The site on 5-formyltetrahydrofolate cyclo-ligase posed a mixed chemical problem. Its exposed leucine, isoleucine and methionine side chains lay among carboxylates and arginines, so a binder had to cover greasy surface while accommodating charges of both signs. The binder was a helical miniprotein of 90 residues. Nothing was tested at the bench: all structures and binding effects here came from computation.

Target sequence: MNDAKEAKASLRQAALARRDAMPEDVRIEASLAVADRCAELLPITPGMVVSGFLPIRSEIDIRPLMMLLADRGARLCVPAIVDGRLQFRHLVRGAPLEPQGFGTYAPGAEAAVLDPELMLVPLAVFDRQGGRIGYGRGYYDSAIAALTQKGAPPILAGVAFAVQEAEAVPMEPHDIRLPMIVTERETIRPDAG

Starting binder sequence: DDDDDDDDDDDDRERMARLRYLILALLRYLRRKLGDAGFSDEEIERIARKARRLLEMMVEYFDDPVEEIQKYIDIFIRYALRKRGIDYDD

Folding the sequences together gives this model.
Amino acid sequence: MNDAKEAKASLRQAALARRDAMPEDVRIEASLAVADRCAELLPITPGMVVSGFLPIRSEIDIRPLMMLLADRGARLCVPAIVDGRLQFRHLVRGAPLEPQGFGTYAPGAEAAVLDPELMLVPLAVFDRQGGRIGYGRGYYDSAIAALTQKGAPPILAGVAFAVQEAEAVPMEPHDIRLPMIVTERETIRPDAG
Amino acid sequence: DDDDDDDDDDDDRERMARLRYLILALLRYLRRKLGDAGFSDEEIERIARKARRLLEMMVEYFDDPVEEIQKYIDIFIRYALRKRGIDYDD
């Protein structure tokens, strides 16, 4: 139990260090490459609710991807943290963004709350079997579980830089494996077996 | 005493107008760079439309500083050139 927590923290620290070492221009170019790759393979239909996220520090910037999906008719939302859970708020042109803690922003409480049908999932570490390590609170695992319990499991795509790969991610019983991970170098679709 | 509200609205409108003008200038620069590299007019228009949407998103949905907008256009040009196998050197 404590060994798995320490292993995740060590993998997270190492992957974030590799990400921080990427020059900024390389990160932006890689973010554009991920956007192109995702836009060609994600099954967007007009009106589909798609959740994205806003980048913090050296995180991948998926805003180019979000814009390409919005051009295909996606309704965009981003997470706010409300009572220890994610609430996805509609991202509309010109609406003010409010700080959410942990260095991120979201539309204020007046924004419409949406349930994502496709979720772009942030991560610190991934492996080729779809394992991932987030930033330590299980927010996305809980959000995915809640949507699934409502009978509306979202389509999931993890987005990250290739340097965030680890050989193996320790997985706990409630950790969700991603069926797809897209980096600037490739699309990874782990088989269920 | 009542001028504060009007001044704030006018300042925001002027700032947004300046940012939109900057976007148009950056797109003209992008079109020129791609044209010089031998892209067809159809390719240039497709790429410029994508770049315009990104820059507008950065301005209209997010409060990105001008320096970030300028940086993204240069990287967008470099990315487009690299996809065609063209080295981007000044």

In the starting model, the binder's second helix lay against target Arg63, Pro64, Met67 and Asp71 and reached a loop running from Leu91 to Gly94. Its third helix followed the target helix that carries Glu24, Asp25, Ile28, Glu29, Leu32 and Asp36. Each design was made from, and compared with, the best one so far, called the baseline.

The first design combined Tyr72Met and Arg82Gln in the binder's third helix. Tyr72 had packed against target Ile28 and hydrogen-bonded to target Asp61, while Arg82 had formed a salt bridge with target Glu29. Predicted binding was greatly reduced. The binder could no longer be placed on the target with confidence, so there were no reliable new contacts to read. Methionine lacks the tyrosine hydroxyl and glutamine lacks the arginine charge, and either loss could have been responsible.

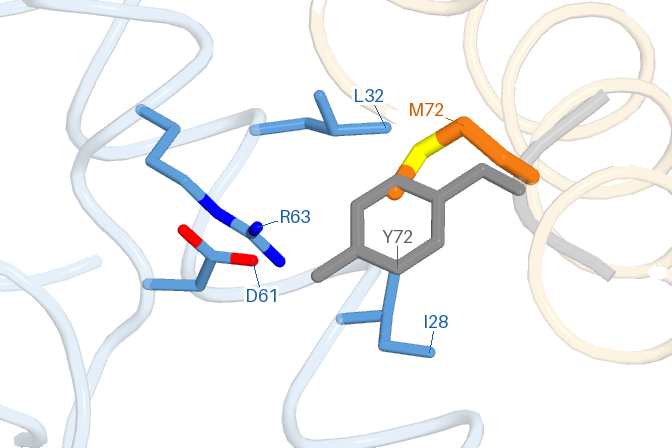
Tyr72Met near target Ile28, Leu32, Asp61 and Arg63, with the old side chain in gray, the new one in orange and target residues in blue. Throughout, dashed lines are the polar contacts of just the one model drawn; a bond that most other predictions lack is treated as absent in the text.

Lys83Asp reversed a charge farther along the same helix, where the lysine had paired with target Asp36. This brought a large reduction in predicted binding, and again no credible bound arrangement emerged. The likely cause was repulsion, since the substitution put a carboxylate where it would face another on the target.

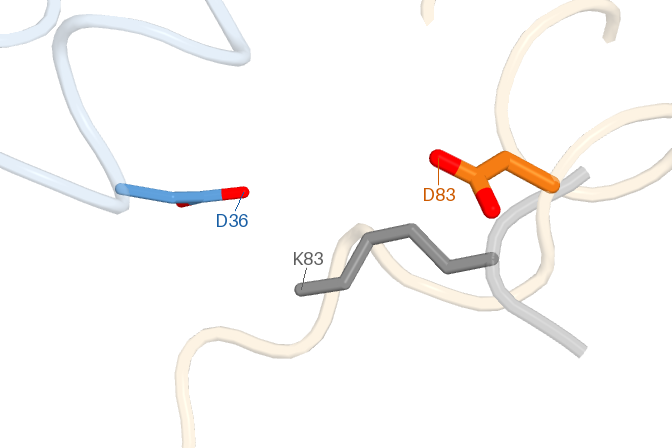
Lys83Asp beside target Asp36.

The next design paired Glu60Arg, in the second helix, with Asp64Met, in the loop after it. Binder Glu60 had packed and formed a salt bridge with target Arg93, and its backbone had hydrogen-bonded to that of target Gly94. Binder Asp64 had been paired with target Arg63. Predicted binding was essentially unchanged, and the baseline stayed. Arg60 kept the backbone bond but brought a positive charge near Arg93, and Met64 made no lasting contact. Elsewhere, binder Leu54 gained contact with target Met67 and Leu68, and binder Met57 with target Asp71. This extra packing may have offset the lost ion pairs.

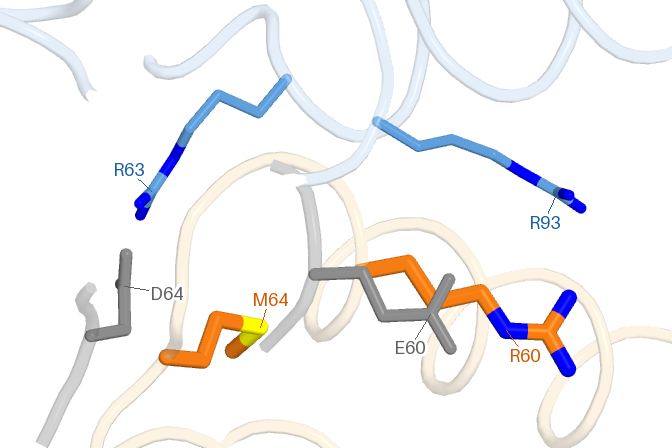
Glu60Arg and Asp64Met with target Arg63 and Arg93.

Glu60Arg was then made alone, replacing the binder's partner for target Arg93 and Gly94 while leaving Asp64 in place. On its own, it sharply reduced predicted binding. The arginine still lay against Arg93, but both the salt bridge and the backbone hydrogen bond were gone. An acid evidently suited this positively charged loop better, and the comparison suggested that Asp64Met had compensated for a harmful substitution in the previous design.

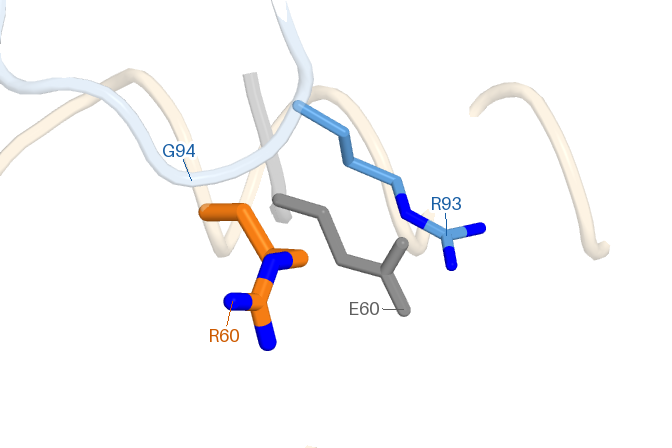
Glu60Arg next to target Arg93 and Gly94.

Met57Tyr and Arg82Leu altered both contact helices of the binder. Met57 had rested on target Arg63 and Met67, and Arg82 had bridged to target Glu29. Predicted binding was reduced. Tyr57 packed on Met67 and Ala70 of the target but left Arg63, Leu82 found no steady partner, and binder Tyr79 lost its contact with Glu29. Giving up the ion pair was a plausible cost, although a rigid ring in place of flexible methionine might also have contributed.

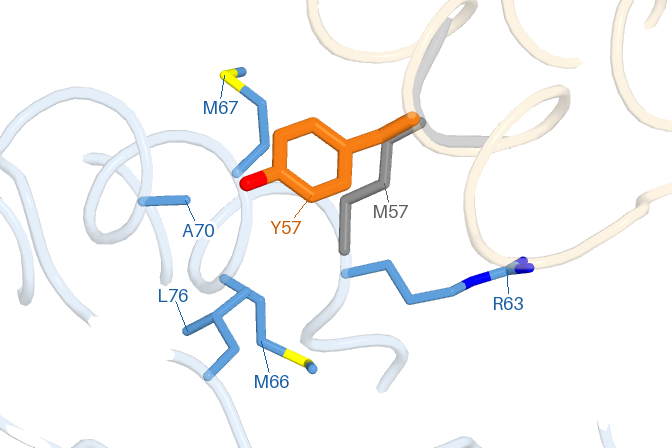
Met57Tyr among target Arg63, Met66, Met67, Ala70 and Leu76.

Another design joined Tyr61Phe to Arg78Glu. Binder Tyr61 had lain across target Leu91, Val92 and Arg93, and binder Arg78 had packed on target Asp25 while forming salt bridges with it and Glu29. The pair reduced predicted binding by a wide margin. Phe61 kept the same loop contacts, whereas Glu78 had no stable target contact, and binder Glu60 stopped packing on Arg93. Charge reversal opposite an acidic patch seemed the likelier culprit, but the loss of the tyrosine hydroxyl was not examined separately.

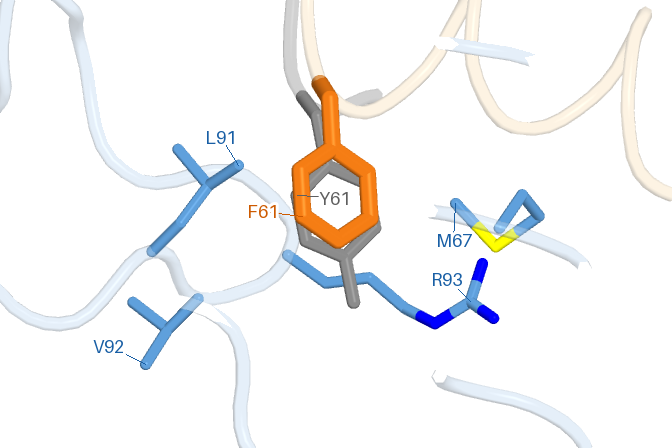
Tyr61Phe against target Met67, Leu91, Val92 and Arg93.

Arg82His changed only the binder residue that had reached out to pair with target Glu29. Predicted binding was strongly reduced. The histidine just grazed Glu29, and the second helix rearranged its contacts, gaining some with target Arg63, Leu68 and Asp71 while losing others with Pro64 and Leu97. Histidine is shorter than arginine and mostly uncharged at neutral pH, so it probably could not sustain the salt bridge. The same loss may have contributed in the glutamine and leucine designs.

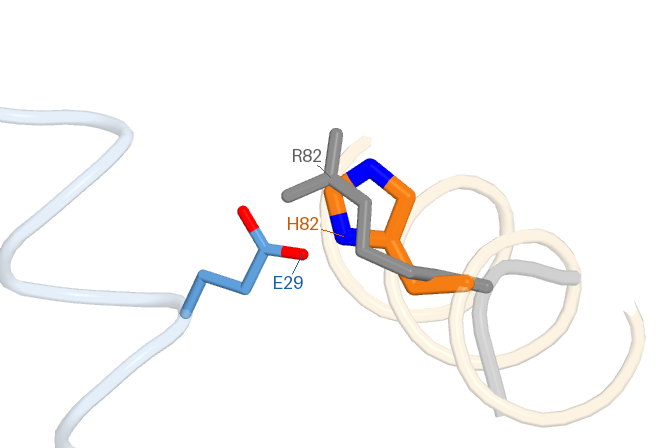
Arg82His opposite target Glu29.

Asp64His and Tyr72His put histidine at the binder positions that had bridged to target Arg63 and engaged target Ile28 and Asp61, respectively. The result was a steep reduction in predicted binding. His64 made only glancing contact with Arg63, and His72 stayed on Ile28 without a hydrogen bond to Asp61. The smaller ring probably could not span the distance that tyrosine had covered, though His64 may have shared the blame.

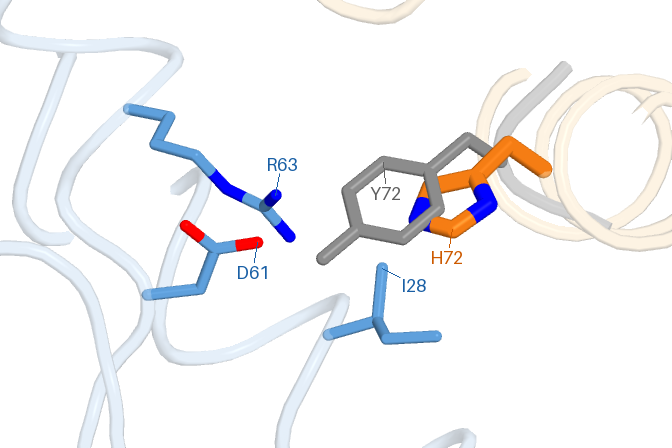
Tyr72His with target Ile28, Asp61 and Arg63.

Tyr72Ala, made singly, removed both the binder ring that had sat on target Ile28 and the hydroxyl that had bonded to target Asp61. Predicted binding was heavily reduced, and the model offered no trustworthy placement of the binder. With no second substitution involved, this pointed to Tyr72 as an anchor, able to cover nonpolar surface and satisfy a carboxylate at once. It did not show which role mattered more.

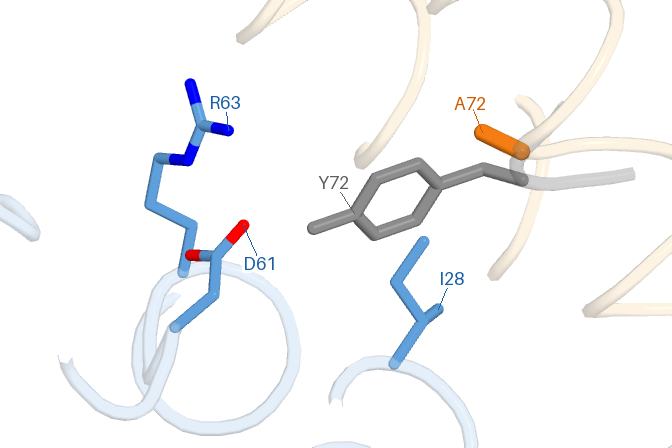
Tyr72Ala near target Ile28, Asp61 and Arg63.

Asp64Leu placed a nonpolar side chain in the binder's loop, where the aspartate had formed a salt bridge with target Arg63. Predicted binding was improved, and this design became the baseline. The leucine itself scarcely reached Arg63. Binder Leu54 moved from target Pro64 to Leu68, binder Met58 picked up Pro64, and binder Met57 gained target Asp71. Binder Glu68 also left the vicinity of the like-charged target Glu24, while binder Phe62 lost target Leu97. The benefit therefore seemed indirect, perhaps from a reseating of the helices resembling that seen with Asp64Met. Similar shifts had accompanied Arg82His, however, so they were not a full explanation.

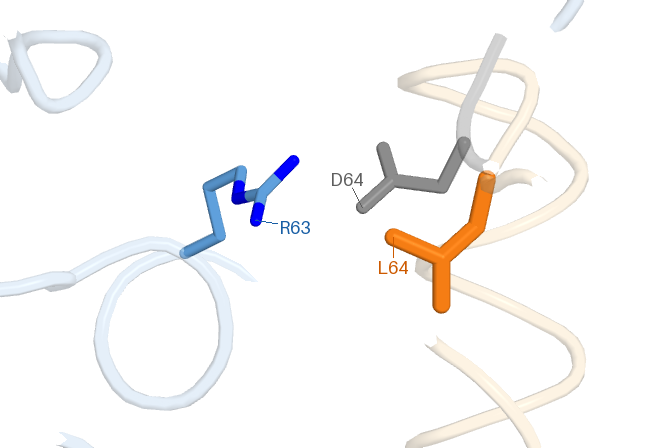
Asp64Leu beside target Arg63.

With Leu64 carried forward, Asp10Leu changed a residue in the binder's first helix that had no steady contact with the target. The substitution left predicted binding about the same and was not kept. Leu10 was equally uninvolved, which probably explained the indifference. At the interface, binder Arg78 gained a salt bridge with target Glu29 as binder Tyr79 lost its packing on that residue.

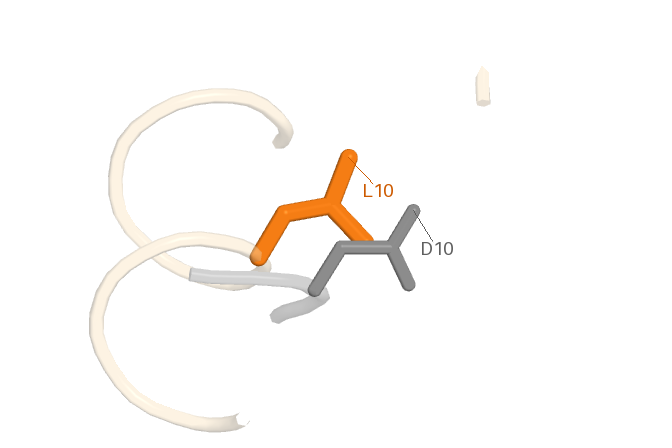
Asp10Leu, with no target residue close enough to be drawn.

Asp12Arg reversed a nearby binder charge, also at a position without a regular target partner. Predicted binding was again effectively unchanged, so the baseline stood. The arginine only brushed target Gly94, apparently too little contact to matter.

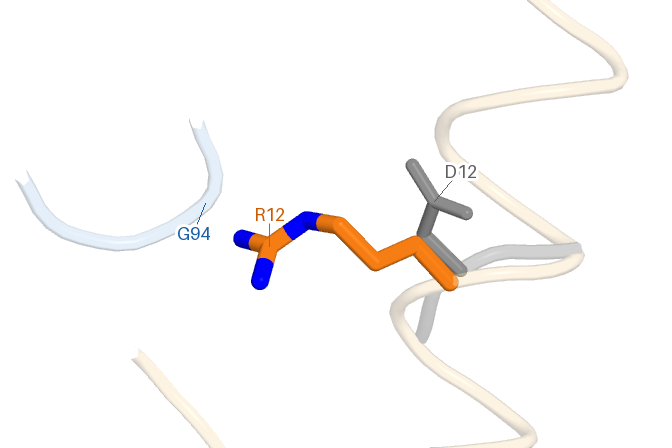
Asp12Arg near target Gly94.

Arg53Thr and Lys83Leu together removed positive charges from the binder. Arg53 had packed against target Asp71 and formed a salt bridge with it, while Lys83 had only a faint contact with target Asp36 in this baseline. No real change in predicted binding followed, and neither substitution was retained. Thr53 hardly met Asp71, Leu83 had no consistent contact, and binder Met58 gained packing on target Arg63. These charges appeared dispensable in this setting. The earlier result with Lys83Asp thus more likely reflected the added acid than the missing lysine.

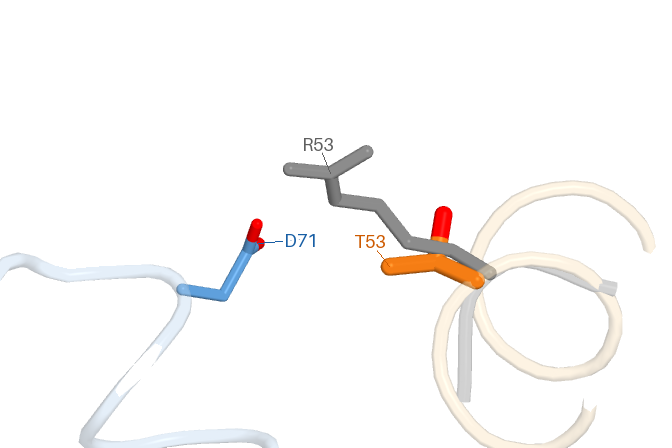
Arg53Thr next to target Asp71.

Ile75Ala and Arg78Lys trimmed neighboring side chains on the binder's third helix. Ile75 had touched target Asp25, Ile28 and Glu29, and Arg78 had packed on Asp25 and Glu29, with a salt bridge to the former. Together they improved predicted binding, and both joined Leu64 in the new baseline. Ala75 contacted only Ile28, and Lys78 preserved the bridge to Asp25. Binder Tyr72 now also reached target Leu32, and binder Met58 packed on target Arg63. Less bulk may have let the helices settle closer while keeping a positive charge by the acidic patch, but the gain could not be assigned to either substitution alone.

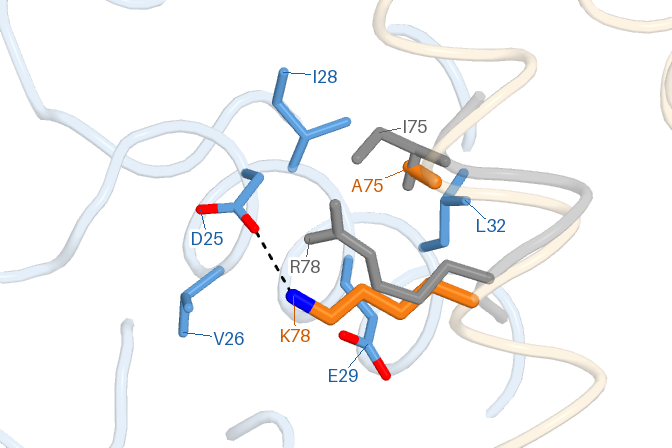
Ile75Ala and Arg78Lys facing target Asp25, Val26, Ile28, Glu29 and Leu32.

Tyr72Asn and Ala75Leu were made on that baseline. Binder Tyr72 had by then been packing on target Ile28, Leu32 and Pro64 as well as bonding to Asp61, and binder Ala75 had rested on Ile28. Predicted binding was markedly reduced. Asn72 held no steady contact, while Leu75 touched both Asp25 and Ile28. Binder Met58 lost its packing on target Arg63, and binder Lys71 its packing on target Glu24. Asparagine was presumably too short and polar to replace the tyrosine, and the added bulk at position 75 could have compounded that.

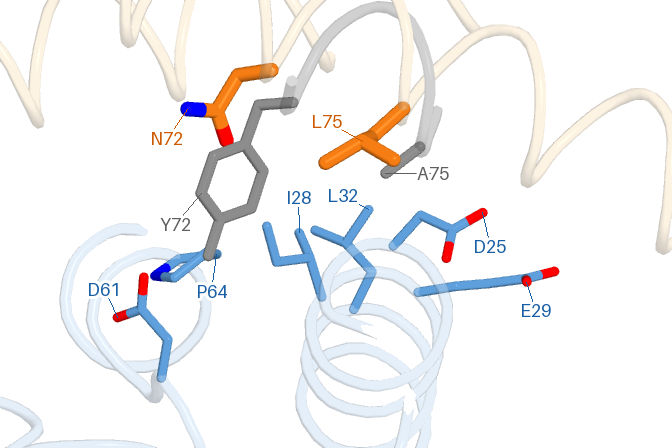
Ala75Leu and Tyr72Asn with target Asp25, Ile28, Glu29, Leu32, Asp61 and Pro64.

Ala75Leu was also made by itself, enlarging the binder side chain that had touched only target Ile28. Even with Tyr72 intact, the reduction in predicted binding was large. Leucine added contact with target Asp25, but binder Tyr72 lost target Leu32 and binder Met58 lost target Arg63, the very contacts gained in the Ile75Ala and Arg78Lys design. The leucine probably propped the helices apart and crowded a carboxylate with nonpolar atoms. Isoleucine had been accommodated in earlier baselines, so shape may have mattered along with size.

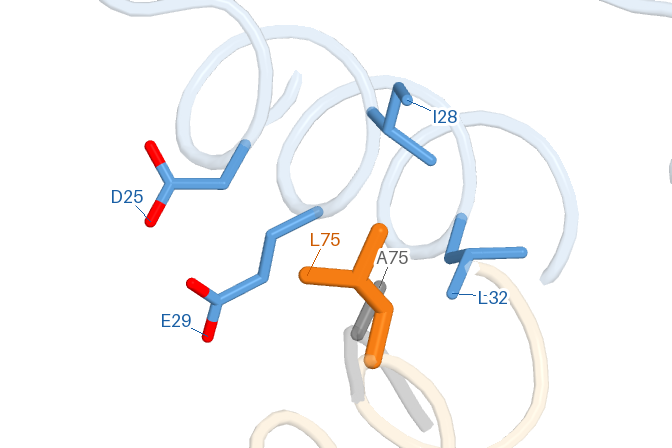
Ala75Leu against target Asp25, Ile28, Glu29 and Leu32.

The best design overall carried Asp64Leu, Ile75Ala and Arg78Lys. Its predicted binding was greatly improved over the start, and its interface was modelled with confidence.

Final binder sequence: DDDDDDDDDDDDRERMARLRYLILALLRYLRRKLGDAGFSDEEIERIARKARRLLEMMVEYFDLPVEEIQKYIDAFIKYALRKRGIDYDD

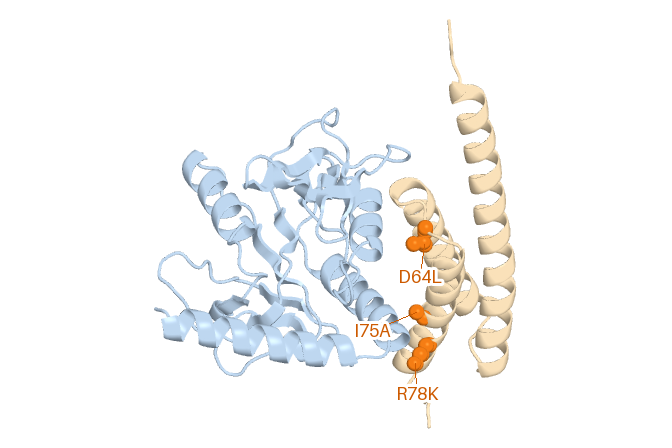
The final complex, with the target in pale blue, the binder in pale orange and side chains that differ from the start as orange spheres.

Against this target, the predictions favored a nonpolar center bordered by matched charges. On the binder's third helix, that meant tyrosine at 72 to cover target Ile28, Leu32 and Pro64 and bond to Asp61, with a small residue at 75. Facing the target's acidic helix, they favored lysine or arginine at 78 for Asp25 and arginine at 82 for Glu29. On the second helix, glutamate at 60 suited target Arg93, and in the following loop leucine was preferred to aspartate at 64.

Binder Leu54, Met57, Met58, Tyr61 and Phe62 supplied the modelled packing around target Met67 and Leu91, while binder Phe76 and Tyr79 covered target Leu32, although none was varied alone. Binder positions 10 and 12 were tolerant, and the charges at 53 and 83 could be removed together. The predictions argued against an acid at 83 and probably at 78, arginine alone at 60, histidine at 82, leucine at 75, and giving up the tyrosine at 72.